# Shaping a nanobody against a PFL_4695 family protein

The target is an integrating conjugative element protein of the PFL_4695 family, from Gammaproteobacteria. The site considered here spans strands, helices and adjoining loops.

Target sequence: MLPVNTPELIPGKVTSRSLQLPSIGALFLIGDDPDSRQWLSQHAARLAQLHAVGLVVNVSTIAGLQSLRTLAPDILLSPASGSELARRLQLQHYPVLITESTLTQQPSL

The binder is a 115-residue nanobody (VHH), whose binding loops are CDR1, CDR2 and CDR3.

Starting sequence: QLQLVESGGGLVQAGGSMRLSCAASRNGDFFIQGWHRQAPGKQRELVAKIFDSETLYADSVKGRFTISRDNTKNTVYLQMNSLKVEDTAVYYCAAFPLLEIYTYWGQGTQVTVSS

Nothing here is measured experimentally: structures and binding effects alike are computational predictions. Numbering is sequential along each chain and follows no antibody scheme. Each candidate is built on and compared with the baseline, the best design so far. The starting design has no reliably predicted position on the target.

## I101→L

Q: Tell me what I101→L in CDR3 does to predicted affinity. Without a reliable starting pose, the contacts of I101 are unknown.

A: It raises it greatly, and this candidate becomes the baseline. L101 settles against target L21, I24, L85 and L89. Leucine branches farther from the backbone than isoleucine, which may let it fit this hydrophobic patch better.

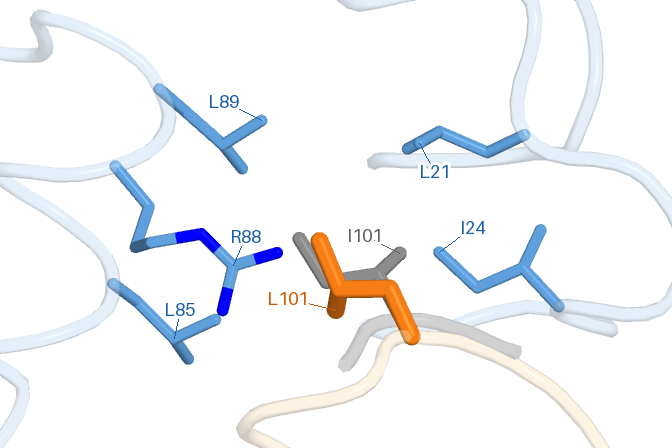
I101→L, with the old side chain gray, the new one orange, and target L21, I24, L85, R88 and L89 blue. Each close-up shows one of several predicted models, with close polar atoms joined by dashes; the description keeps to bonds found in a majority of the models.

## K49→T and L98→I

Q: Binder K49 hydrogen-bonds to the target's H51 backbone and touches its V53, while binder L98 rests on target L27 and L55. Would skipping K49→T with L98→I mean missing a better binder?

A: No, predicted binding is about the same, and the baseline stays. T49 only grazes target L76, and binder I98 keeps target L55 while trading L27 for L85. Binder Y102 gains target P22, and binder F51 loses target A80. The gains and losses may cancel.

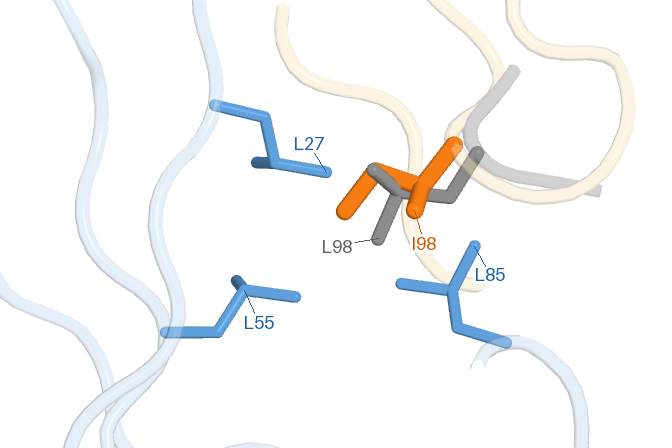
L98→I beside target L27, L55 and L85.

## D52→Q and L99→D

Q: Binder D52 skims target S78 and P79. Binder L99 leans on target E84, and its backbone hydrogen-bonds to target R88. Do D52→Q and L99→D weaken the interaction?

A: No, the modelled interaction tightens, and both changes carry forward. Q52 hydrogen-bonds to S78, while D99 keeps the backbone bond but leaves E84. Glutamine's longer reach may help, though neither change is tested alone.

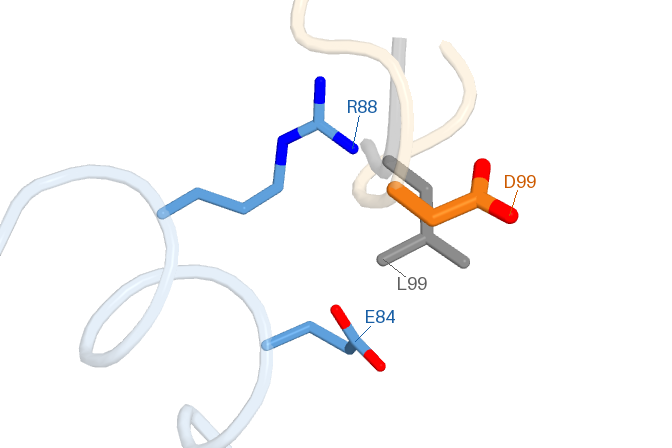
L99→D beside target E84 and R88.

## F51→Q and L98→I

Q: Binder F51 lies across target L55, L76, S78 and A80, and binder L98 meets target L27 and L55. In short, what is the expected effect of F51→Q with L98→I?

A: Binding is expected to diminish sharply, so the baseline stands. No dependable pose emerges. Since L98→I is tolerated alongside K49→T, the likelier cause is replacing an aromatic ring with a polar amide on a largely hydrophobic surface.

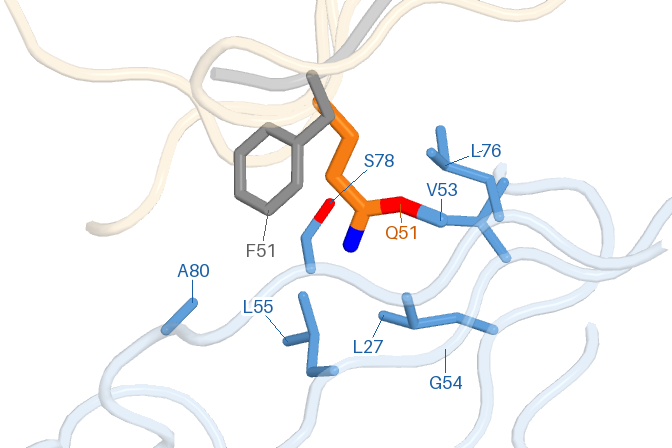
F51→Q with target L27, V53, G54, L55, L76, S78 and A80.

## E100→T

Q: E100 in CDR3 only brushes target R88. Before I order E100→T, does it hurt binding?

A: Yes, predicted binding suffers badly, and the change is dropped. The binder can no longer be placed reliably, which so slight a contact does not explain. Glutamate may offer longer-range attraction to R88, or the branched threonine may distort the loop.

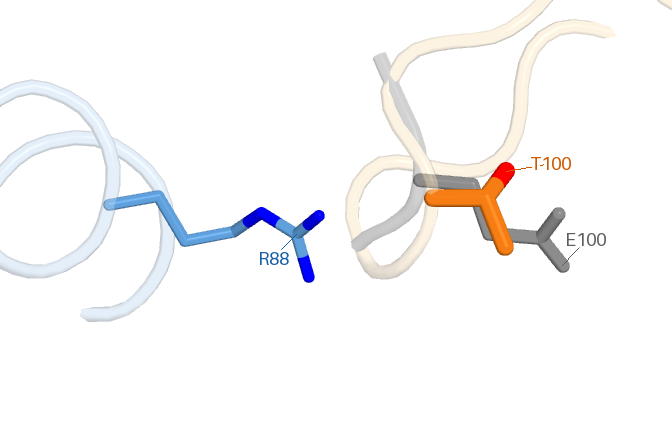
E100→T laid onto the baseline's pose, near target R88.

## L101→T and T103→S

Q: Binder L101 touches target L21, I24, L85, R88 and L89. Binder T103 rests on target S23 and hydrogen-bonds to its backbone. How would binding shift with L101→T and T103→S?

A: It is predicted to weaken, so neither is kept. T101 reaches only R88, and S103 stays on S23 but loses the backbone-to-backbone bond. Threonine is probably too short and polar for the hydrophobic patch, though either change could contribute.

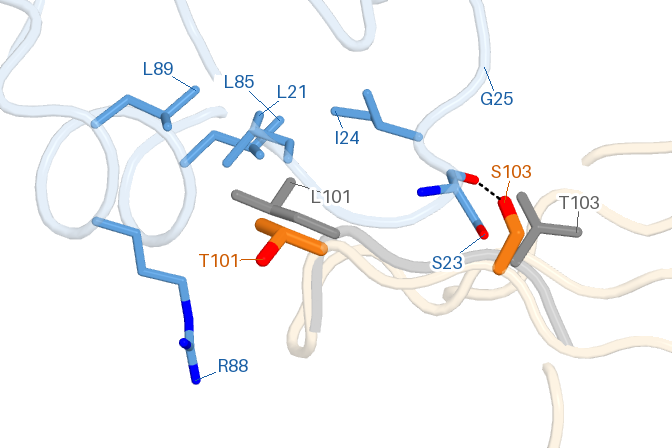
L101→T and T103→S with target L21, S23, I24, G25, L85, R88 and L89.

## G28→T and E54→R

Q: G28 in CDR1 has no lasting target contact. E54 in CDR2 lies against target R69 and L76 and forms a salt bridge with R69. What do G28→T and E54→R do to affinity?

A: They raise predicted affinity greatly, making a new baseline. T28 makes no lasting contact either, and R54 still lies against R69 and L76, now with like charges close together. Binder Q52 moves its hydrogen bond from target S78 to the P79 backbone, and binder D99 meets target E84.

Trading a salt bridge for repulsion does not explain a gain. The loops may sit better overall, but neither change can be credited alone.

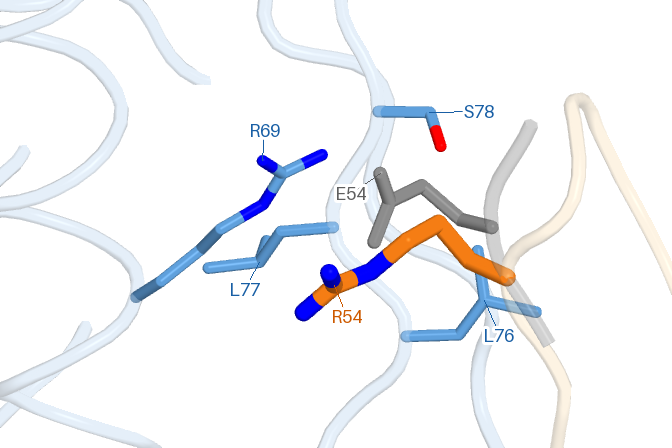
E54→R beside target R69, L76, L77 and S78.

## F96→E and E100→T

Q: In CDR3, F96 rests on target I24 and E100 grazes target R88. If I drop F96→E with E100→T from the panel, do I miss a better binder?

A: No, drop it: computed binding declines steeply, and the baseline holds. There is no trustworthy pose. E100→T has this effect alone on the previous baseline, so it may be sufficient here.

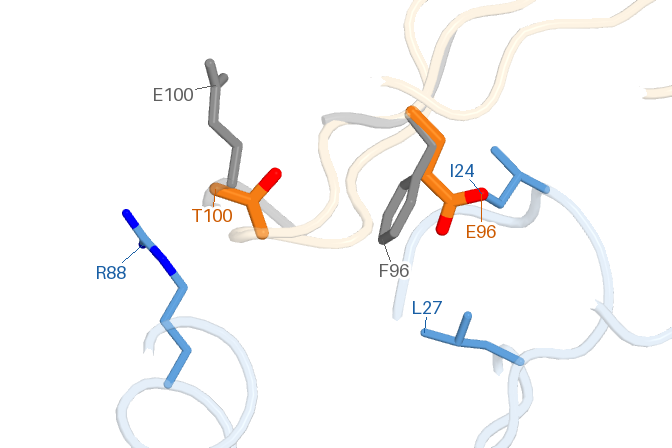
F96→E and E100→T laid onto the baseline's pose, with target I24, L27 and R88.

## F96→E and L98→I

Q: Binder F96 touches target I24, and binder L98 touches target L55. Does F96→E with L98→I weaken the interaction?

A: Yes, the predicted interaction is far weaker, and the pair is set aside. No convincing pose remains. L98→I is tolerated in another pairing, so disturbing these neighbouring hydrophobic residues together may be more than CDR3 can absorb.

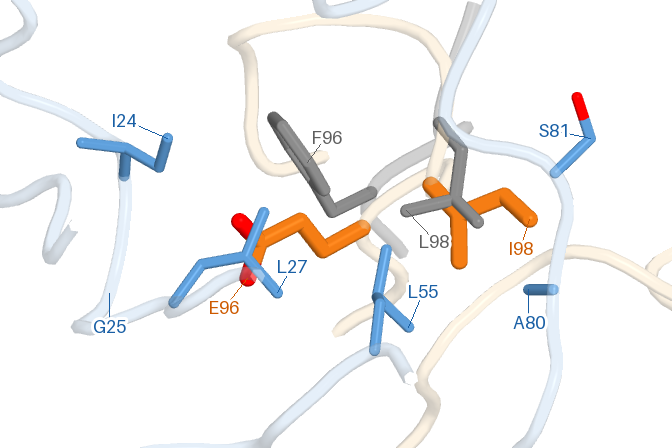
F96→E and L98→I with target I24, G25, L27, L55, A80 and S81.

## A58→V

Q: A58 in CDR2 hardly reaches target H51. For my report, what is the expected effect of A58→V?

A: It is expected to enhance binding, and it joins the baseline. V58 presses against H51, and binder F96 gains target L27. Valine's extra methyl groups probably close a small gap beside the histidine ring.

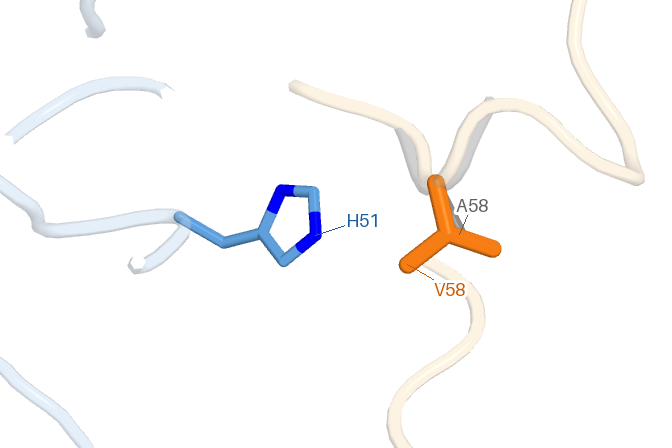
A58→V beside target H51.

## S53→D

Q: S53 in CDR2 has no consistent contact with the target. Before S53→D goes on the order sheet, does it hurt binding?

A: No, it is essentially neutral in the prediction, and the baseline is unchanged. D53 just brushes target R69, and binder K49 picks up target V53. The opposite charges presumably meet too loosely to matter.

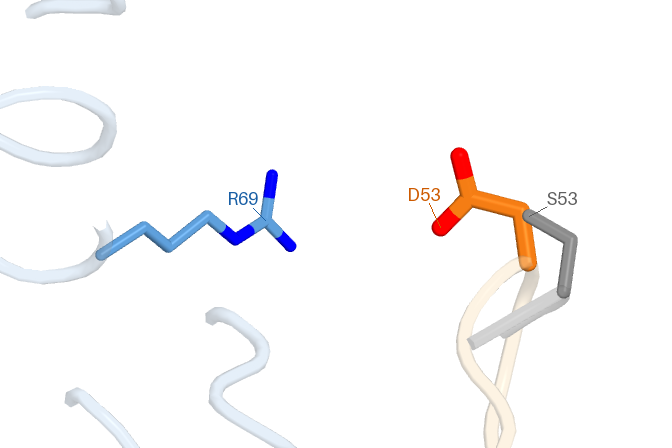
S53→D beside target R69.

## F96→E and E100→T with V58 present

Q: Binder F96 now touches target I24 and L27, while binder E100 still skims target R88. How would binding shift if this baseline took on F96→E and E100→T?

A: It is predicted to weaken greatly, and neither change is kept. Again no reliable pose forms, suggesting that V58 cannot offset the disturbance to CDR3.

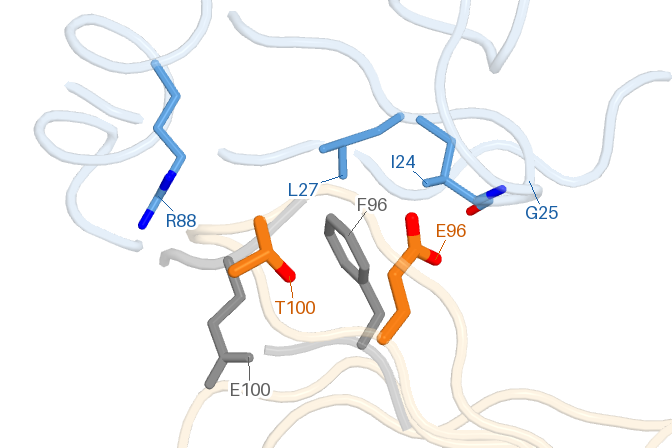
F96→E and E100→T with target I24, G25, L27 and R88.

## F31→H and F96→E

Q: F31 in CDR1 makes no lasting contact, and binder F96 sits on target I24 and L27. Tell me what F31→H with F96→E does to affinity.

A: Predicted affinity is about unchanged, so the baseline stays. H31 finds no steady partner. E96 keeps I24, loses L27 and hydrogen-bonds to the target's G25 backbone, while the backbone of binder T103 gains a bond to target S23. These bonds may repay the lost packing, so glutamate at 96 is not always harmful.

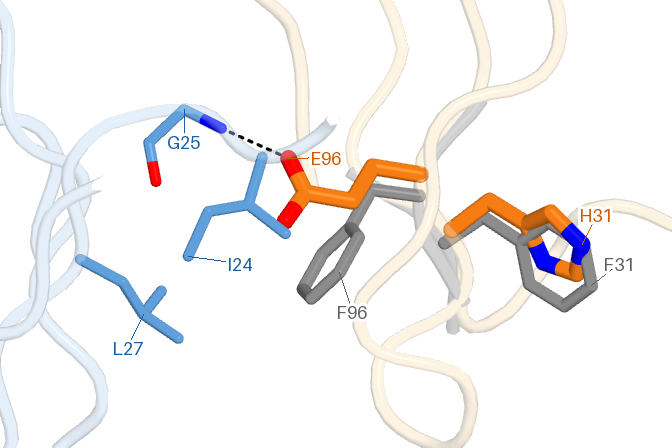
F96→E and F31→H with target I24, G25 and L27.

## I32→M and I50→F

Q: I32 in CDR1 touches target V53, and I50 in CDR2 has no stable target contact. Would leaving out I32→M with I50→F mean missing a better binder?

A: No, modelled binding falls sharply, and the pair is discarded. M32 still meets V53 and F50 gains no partner, but binder F96 loses target L27 and binder L101 loses target L21. The new side chains may alter the nanobody's own packing and displace CDR3.

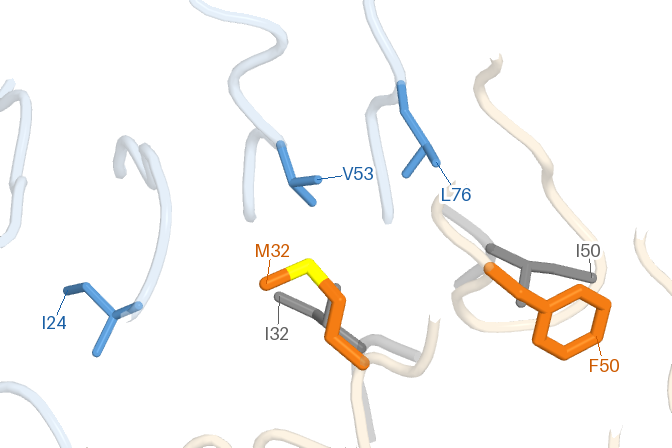
I32→M and I50→F with target I24, V53 and L76.

## F51→Y and E100→N

Q: Binder F51 covers target L55, L76, S78 and A80, and binder E100 lightly touches target R88. Do F51→Y and E100→N weaken the interaction?

A: Yes, the prediction is much weaker, and the baseline remains. The binder has no well-defined pose. Tyrosine's hydroxyl may be hard to bury, and asparagine removes the charge at 100 as threonine does, but these effects cannot be separated.

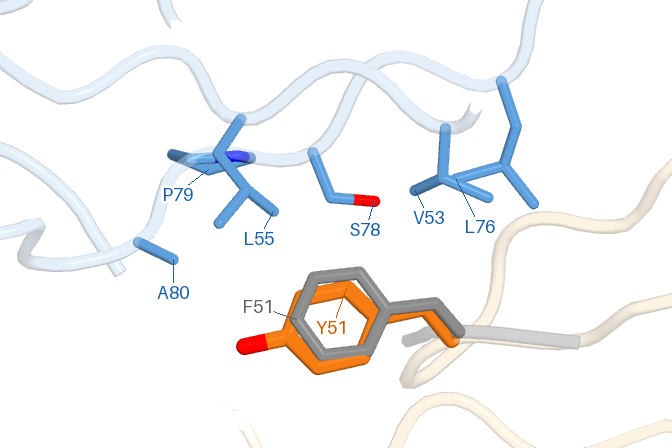
F51→Y with target V53, L55, L76, S78, P79 and A80.

## R54→L and Y102→W

Q: Binder R54 lies against target R69 and L76, and binder Y102 grazes target P22 and I24. Briefly, what should I expect from R54→L with Y102→W?

A: Binding is expected to diminish greatly, so both are dropped. L54 touches target L76 and S78, and W102 rests on P22. Binder Q52 loses its bond to target P79, and binder F96 loses target L27. Any relief of charge repulsion seems outweighed, perhaps by poorer seating of the loops.

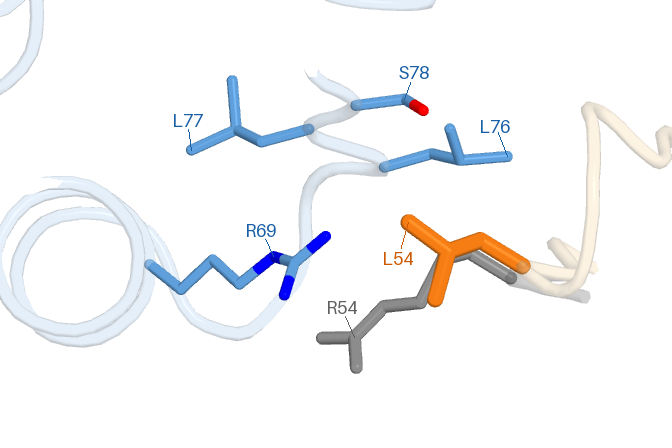
R54→L beside target R69, L76, L77 and S78.

## L101→W and T103→I

Q: Binder L101 touches target L21, R88 and L89, and binder T103 hydrogen-bonds to the target's S23 backbone. Before I order L101→W with T103→I, do they hurt binding?

A: Yes, predicted binding suffers heavily, and neither carries forward. W101 keeps those contacts and adds target I24, L27, L85 and I98. However, I103 loses the hydrogen bond and only skims target P22 and S23, and binder D99 leaves target E84. Tryptophan may be too bulky, the lost hydroxyl may matter, or both.

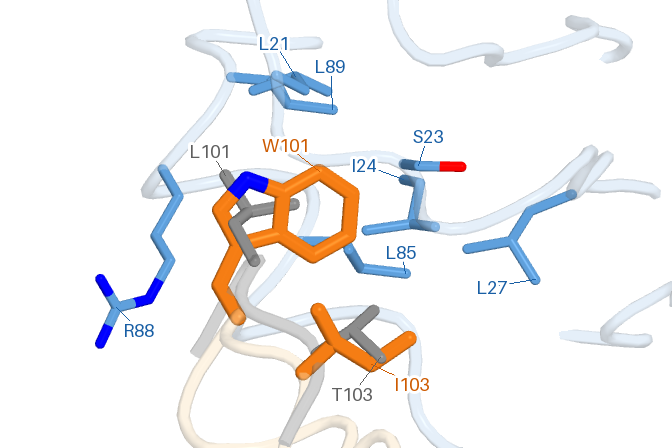
L101→W and T103→I with target L21, S23, I24, L27, L85, R88 and L89.

## G28→T, D52→Q, E54→R, A58→V, L99→D and I101→L together

The best design overall is the A58→V candidate, which carries all of these changes. It is predicted to bind far better than the start, with a confidently modelled interface.

Final sequence: QLQLVESGGGLVQAGGSMRLSCAASRNTDFFIQGWHRQAPGKQRELVAKIFQSRTLYVDSVKGRFTISRDNTKNTVYLQMNSLKVEDTAVYYCAAFPLDELYTYWGQGTQVTVSS

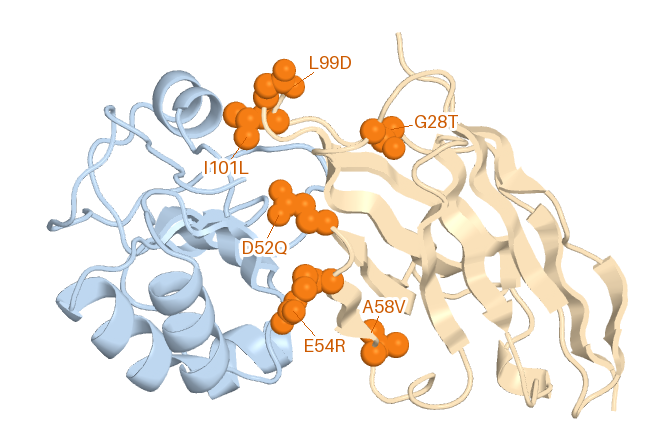
The whole final complex, with the target pale blue, the binder pale orange, and side chains that differ from the start as orange spheres.

## What this target wants from a binder

The predictions favor an interface carried by CDR2 and CDR3, with well-fitted hydrophobic side chains. The clearest cases are leucine at binder 101, against target L21 and L89, and valine at binder 58, against target H51. Glutamate at binder 100 is also favored, despite its faint contact with target R88.

Paired changes give less certain support for phenylalanine at binder 51 over target L55 and L76, and for hydrophobic residues at binder 96 and 98, each of which tolerates a change in one pairing. Polar contacts complete the interface: binder Q52 and T103 bond to the target backbone at P79 and S23, and the backbone of binder D99 bonds to target R88. Binder R54, together with T28, is favored despite the nearby target R69.

The predictions argue against threonine at 100, and against combinations that make 51 more polar, alter 96 and 98 together, or put threonine or tryptophan at 101 while replacing T103. They also disfavor I32→M with I50→F, and R54→L with Y102→W. On this surface, overall fit appears to count for more than extra contacts or neatly paired charges.